Side-chain edits to a minibinder against a YqgE/AlgH family protein

An isoleucine on a helix near the target's C-terminus lies at the centre of this site, ringed by five side chains of the starting binder. The target is a YqgE/AlgH family protein from Verrucomicrobiales, and the design is a 66-residue minibinder. All structures and binding outcomes described here are computed rather than measured.

Target sequence: MQNSPDSPIHLEGQLLIADPSLREGIFNKSVILLAEHSGEQGAYGLILNHPTGQTVGDLLNSEEFSVLSHIPVHLGGPVGQEHLTFVAFWIDSTNPDPMQQLRFATRISAQDAITRTQQPGTLVRAFTGYSGWTEGQLENELRHQSWIPTLPSADLLAHRHEKNLWGELLRNISPYHQILAEAPDDIYSN

Starting binder sequence: MYRLRGFSAAQLNRILGLPMPEEDGELVVREQVGPYNHTIRVRAIRRLPNGELEYEAVLTRERRPQ

Here is the predicted structure of the unmutated complex.
């Protein structure tokens, strides 16, 4: 349970749930895997829940990579959108805390992705672009509650394409957030 | 501040665990989340053709005093 406001925040490996105040642009209703968090030197993340509508096959037209061709491509963020990257997810069942069993490896090669996608219990995801924070930026956004950090769970593998991932995670935060997550499609703010 | 409309009584009752107010009432729920106090204000805004009430929820948050 992490509720010490005086402790340094270290969130590598966690999810960032976009606060509903992030109403516009690529981060609206987003859930980000925070893959690297180097203290004040910046952060690297991937939006998990914004599919592009393309598959890896649409972007890599090569027989060498045909085993990956069915994998849907998600938009990981606004930076470097011309670059396709792969992430592997799996469960480390030796960890006794089910909220810490989900593991991942980012920026794996396409050849590594081929090998890993054939392993039982491993999920390979594909992304174009990434989300980057410069020195101090993420910490400032957390101070302003633009993001709600939470630990990933095995449900992430079961819900990899779930377009309601944001709402499902947000509902577990508070009644305030549950009302926001369950609001009808028309939102009348202001 | 958010002003959200279109909720049913059953939906808000499930979320809040409280009976919803009648046409001229207001329910106010306050909670503390991190450095903020959240306020949820709920009232009926109209009666639908099927006889049920439609509710509005107004959500605000304020930073807690030091």

Each round edits the running best, which is initially the starting binder.

Round 1 makes R3F/L59K. Binder Arg3 on strand 1 grazes target Ser189, while Leu59 on strand 4 rests against target Tyr176, Ile179 and Leu180. With these edits, the target is predicted to find the binder a far looser partner. No reliable bound arrangement emerges. A charge buried in the hydrophobic patch is a plausible cause, although neither edit is isolated.

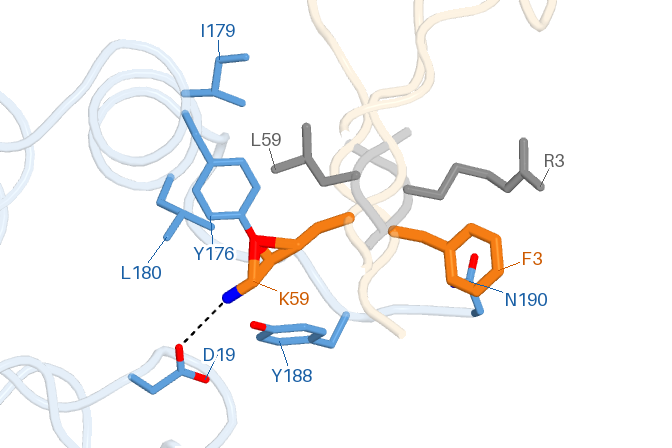
L59K and R3F, with old side chains gray and new ones orange, near target Tyr176, Ile179, Leu180 and Asn190 in blue. Throughout, dashed lines are the polar contacts of just the one model drawn; the description keeps to bonds found in a majority of the models.

Round 2 makes Y2W/I15K/I40K/L59P. Binder Tyr2 on strand 1 contacts target Pro20 and Leu180 and hydrogen-bonds to the Ser21 backbone. Ile15 on the binder's helix and Ile40 on strand 3 share target Pro175 and Ile179, beside the patch under binder Leu59. In the prediction, this set is a large loss for binding. The variant cannot be placed confidently, perhaps because two lysines replace hydrophobic contacts and a proline disrupts a strand.

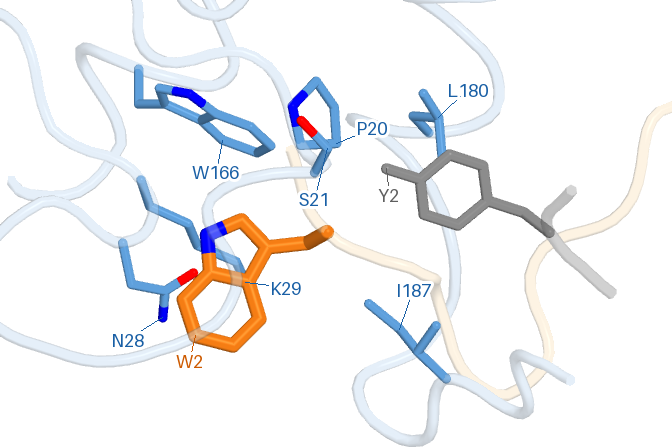
Y2W, with the variant laid onto the earlier design's pose, near target Pro20, Ser21 and Leu180.

Round 3 makes F7Y/R14N/E31Q/V33Y. Binder Phe7 on strand 1 covers target Ile179, Ala183 and Pro184, and helical Arg14 forms a salt bridge with target Glu182. On strand 2, Glu31 meets target Pro175 and Val33 grazes target Ser174. Against the target, these edits make for a better predicted binder, and all four are carried forward. Tyr7 keeps the ring contacts and adds a hydrogen bond to the target's Ile179 backbone, while Tyr33 reaches target Ile173, Ser174 and His177. Gln31 stays on target Pro175, and Asn14 gives up the salt bridge. Either tyrosine may help, but the credit cannot be divided.

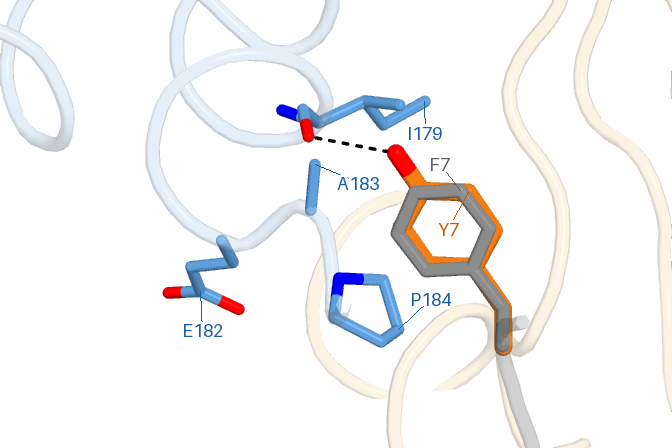
F7Y beside target Ile179, Glu182, Ala183 and Pro184.

Round 4 makes I15L, where the binder's isoleucine touches target Pro175, Gln178 and Ile179. With I15L, the modelled hold on the target loosens. Leucine contacts target Ile179 and Glu182 but leaves Pro175 and Gln178, while binder Leu16 gains contact with Ile179. Isoleucine's branching probably fits this helical surface better.

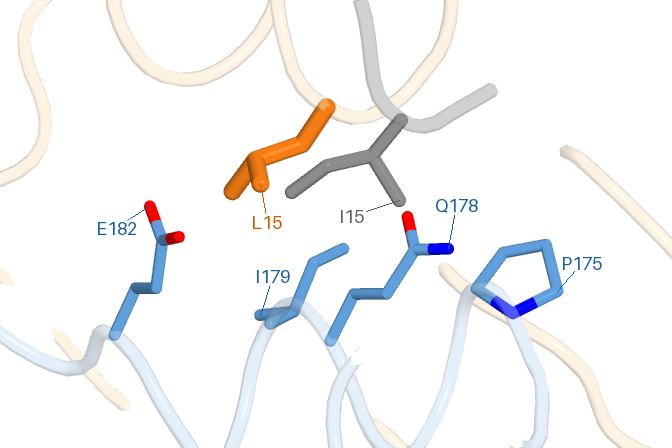
I15L beside target Pro175, Gln178, Ile179 and Glu182.

Round 5 makes L4V/P35D. Binder Leu4 on strand 1 lies against target Leu180 and Ala183, and loop residue Pro35 has no persistent target contact. The pair is predicted to make a tighter binder than the running best, and is kept. Val4 contacts target Ala183 and Ile187, binder Tyr2 gains contact with target Pro20, and Asp35 finds no steady partner. The smaller valine may seat the strand better, though an indirect effect of the loop edit is also possible.

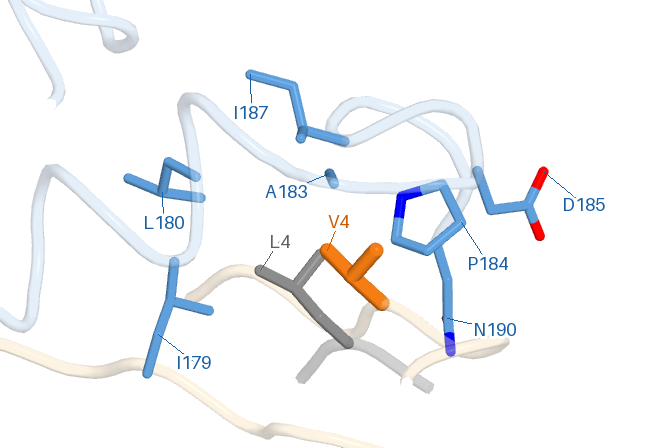
L4V near target Leu180, Ala183 and Ile187.

Round 6 makes Y33I, replacing the binder ring that lies on target Ile173, Ser174 and His177. With Y33I, the binder is expected to bind more tightly, and the edit joins the running best. The ring contacts disappear, and the backbone of Ile33 hydrogen-bonds to target Gln145. Beta-branched residues favor strands, so isoleucine may help position that backbone.

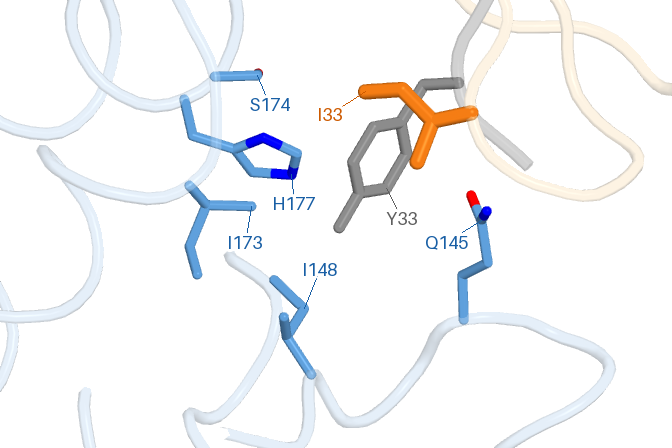
Y33I near target Gln145, Ile173, Ser174 and His177.

Round 7 makes Y7L. Binder Tyr7 bonds to the target's Ile179 backbone and covers Ile179, Ala183 and Pro184. If Y7L is introduced, the target is predicted to find the binder a much looser partner. Leucine only brushes Ile179, and despite new contacts elsewhere, binder Gln11 and Ile33 lose their hydrogen bonds. The ring's reach and its hydroxyl probably anchor this edge of the interface.

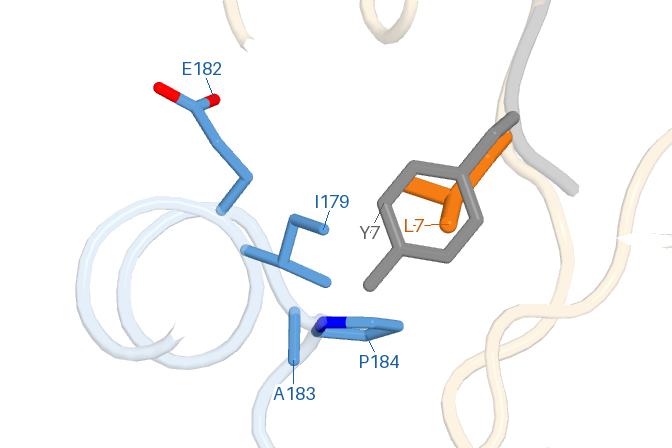
Y7L beside target Ile179, Ala183 and Pro184.

Round 8 makes L12F/Y36F/T60G/R61A. Binder Leu12 on the helix touches target Ile179, and Tyr36 on strand 3 touches target Gln145. On strand 4, Thr60 grazes target Tyr176, while Arg61 forms a salt bridge with target Asp19 and a hydrogen bond with Gln145. As computed, the set is a large loss for binding. Both phenylalanines keep their predecessors' partners and Gly60 remains marginal, but Ala61 loses both polar links and binder Tyr7 loses its packing. Either loss could contribute.

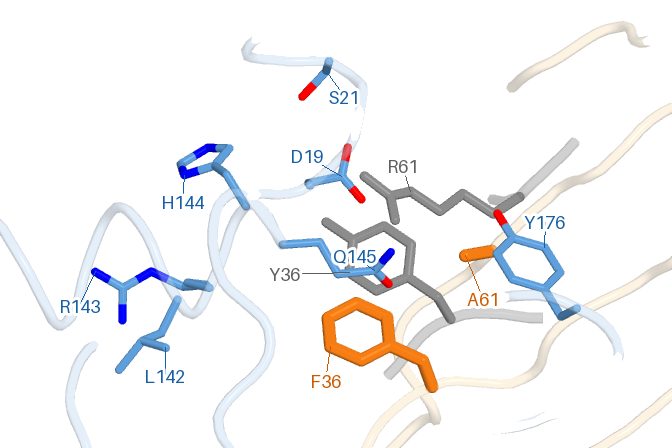
R61A and Y36F near target Asp19, Gln145 and Tyr176.

Round 9 makes R61Q alone, at the binder's link to target Asp19 and Gln145. Against the target, R61Q makes for a far worse predicted binder. Glutamine still bonds to Gln145 and leans on target Tyr176, but the salt bridge goes, as does the backbone bond from binder Ile33. A neutral hydrogen-bond donor apparently cannot stand in for the long, charged arginine.

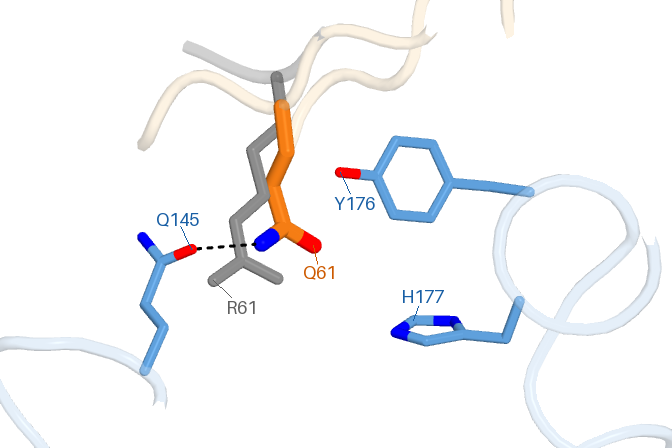
R61Q, with the old binder laid onto the new pose, near target Gln145, Tyr176 and His177.

Round 10 makes R3N/Q11F/I15F/Y36L. Binder Arg3 now touches target Asn190, and helical Gln11 bonds to the target's Glu182 backbone. Ile15 spans target Pro175, Gln178 and Ile179, and Tyr36 meets target Gln145. With these edits, the modelled hold loosens greatly. Asn3 only skims target Tyr188, Phe11 touches Glu182 without the bond, Phe15 retains only Gln178, and Leu36 stays on Gln145. Two bulky rings may unseat the binder's helix, but no single edit can be blamed.

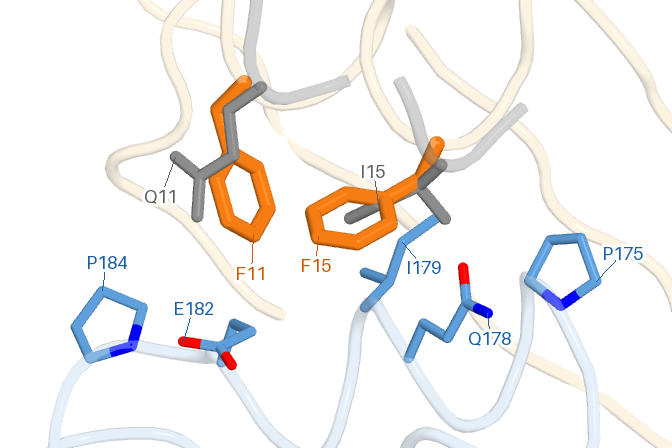
I15F and Q11F near target Pro175, Gln178, Ile179 and Glu182.

Round 11 makes Q31L, where the binder's glutamine lightly touches target Ser174 and Pro175. Q31L is predicted to make the binder looser than the running best. Leucine settles against Pro175, while binder Ile40 loses its contact with that proline. The new contact may simply displace a more useful one.

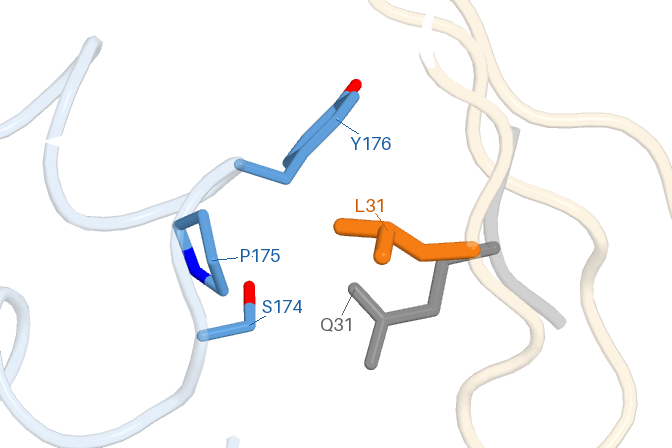
Q31L beside target Ser174, Pro175 and Tyr176.

Round 12 makes Q11Y, at the binder's hydrogen bond to the target's Glu182 backbone. With Q11Y, the binder is expected to bind much less tightly. Tyrosine bonds to Glu182, but no longer to its backbone. Binder Tyr2 loses target Pro20 and Ser21, and binder Leu16 loses target Ile179, suggesting that accommodating the ring shifts the binder.

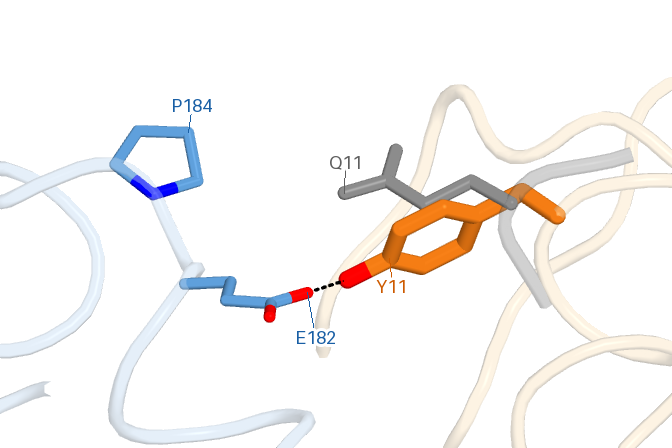
Q11Y beside target Glu182 and Pro184.

Round 13 makes L59I, where the binder's leucine sits on target Tyr176, Ile179 and Leu180. If L59I is introduced, the target is predicted to find the binder a far looser partner. Isoleucine touches the same three residues, so the contacts do not explain the result. The exact shape of the side chain may matter.

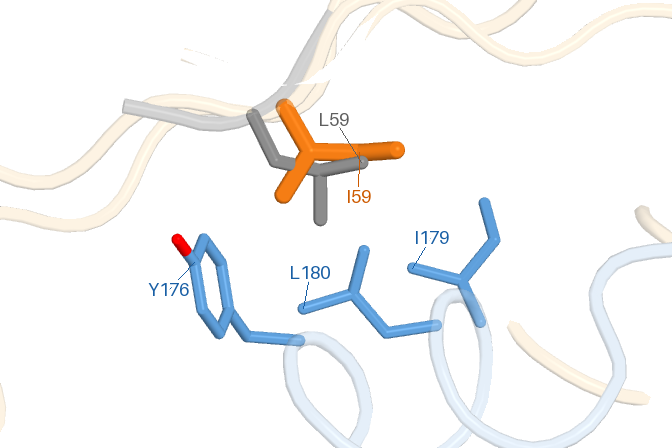
L59I against target Tyr176, Ile179 and Leu180.

Round 14 makes H38E on strand 3, where the binder's histidine rests on target Tyr176. In the prediction, H38E is a large loss for binding. Glutamate keeps that contact and bonds to target Ser174, but binder Arg61 loses its salt bridge and Ile33 its backbone bond. The added negative charge may compete with target Asp19 for the arginine.

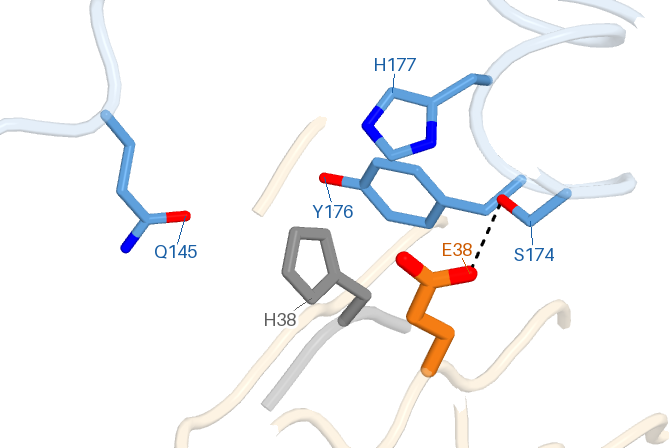
H38E near target Gln145, Ser174 and Tyr176.

Round 15 makes V4R, where the binder's valine contacts target Ala183 and Ile187. Against the target, V4R makes for a far worse predicted binder. Arginine loses both contacts and only grazes target Leu180 and Glu182. A long, charged side chain seems ill suited to this small nonpolar surface.

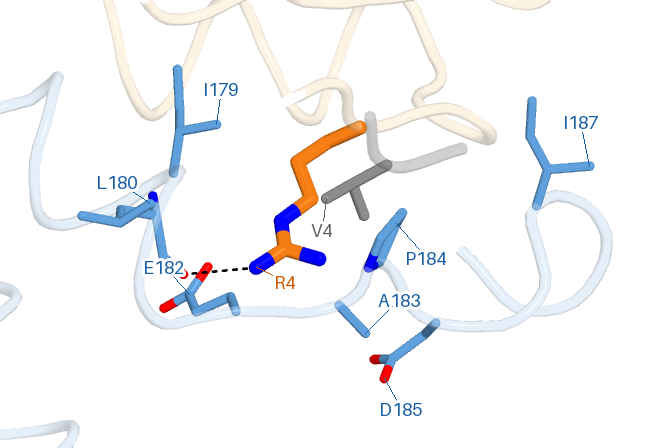
V4R near target Leu180, Glu182, Ala183 and Ile187.

Round 16 makes R61Y, replacing the binder arginine that pairs with target Asp19 and bonds to Gln145. With R61Y, the modelled hold loosens greatly. Tyrosine lies against Gln145 but makes neither polar link. Like alanine and glutamine it is uncharged, which supports the inference that the salt bridge matters.

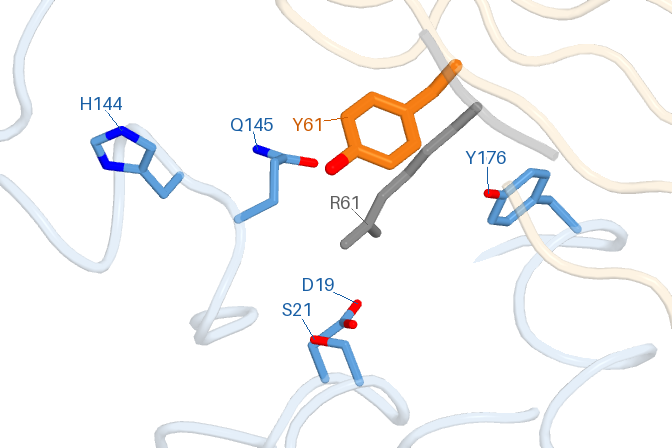
R61Y near target Asp19, Gln145 and Tyr176.

The overall best is the design from round 6, carrying L4V/F7Y/R14N/E31Q/V33I/P35D relative to the start. It is predicted to bind far better than the starting binder, and its interface is modelled with confidence.

Final binder sequence: MYRVRGYSAAQLNNILGLPMPEEDGELVVRQQIGDYNHTIRVRAIRRLPNGELEYEAVLTRERRPQ

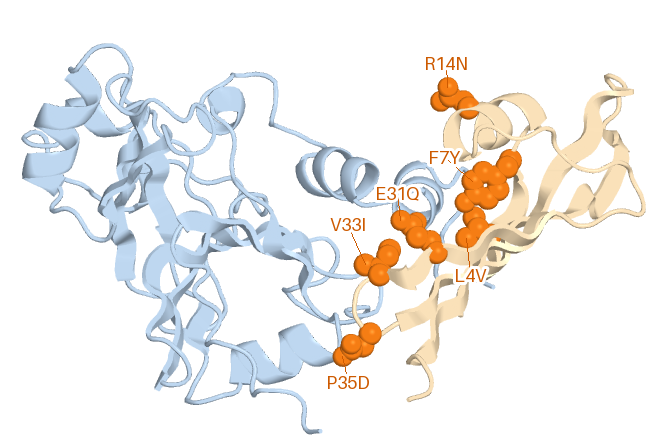
The whole final complex, with the target pale blue, the binder pale orange and the side chains that differ from the start as orange spheres.

The predictions favor a closely fitted hydrophobic surface around target Ile179 and its neighbors Pro175, Tyr176 and Leu180, supplied by binder Leu12, Ile15, Leu16, Ile40 and Leu59, with His38 against Tyr176. Along binder strand 1, they favor a tyrosine at position 7 that both packs and bonds to the target backbone, and a compact nonpolar residue at position 4, while Tyr2 covers target Pro20. The preferred polar links run from binder Arg61 to target Asp19 and Gln145, from binder Gln11 to the target's Glu182 backbone, and from the backbone of binder Ile33 to target Gln145.

The predictions disfavor a neutral residue at binder position 61, an acid at 38, arginine at 4, an aromatic ring at 11 and leucine at 7 or 31. Even exchanging leucine and isoleucine at 15 or 59 weakens predicted binding, so the centre of this site appears to need a particular shape as well as hydrophobicity.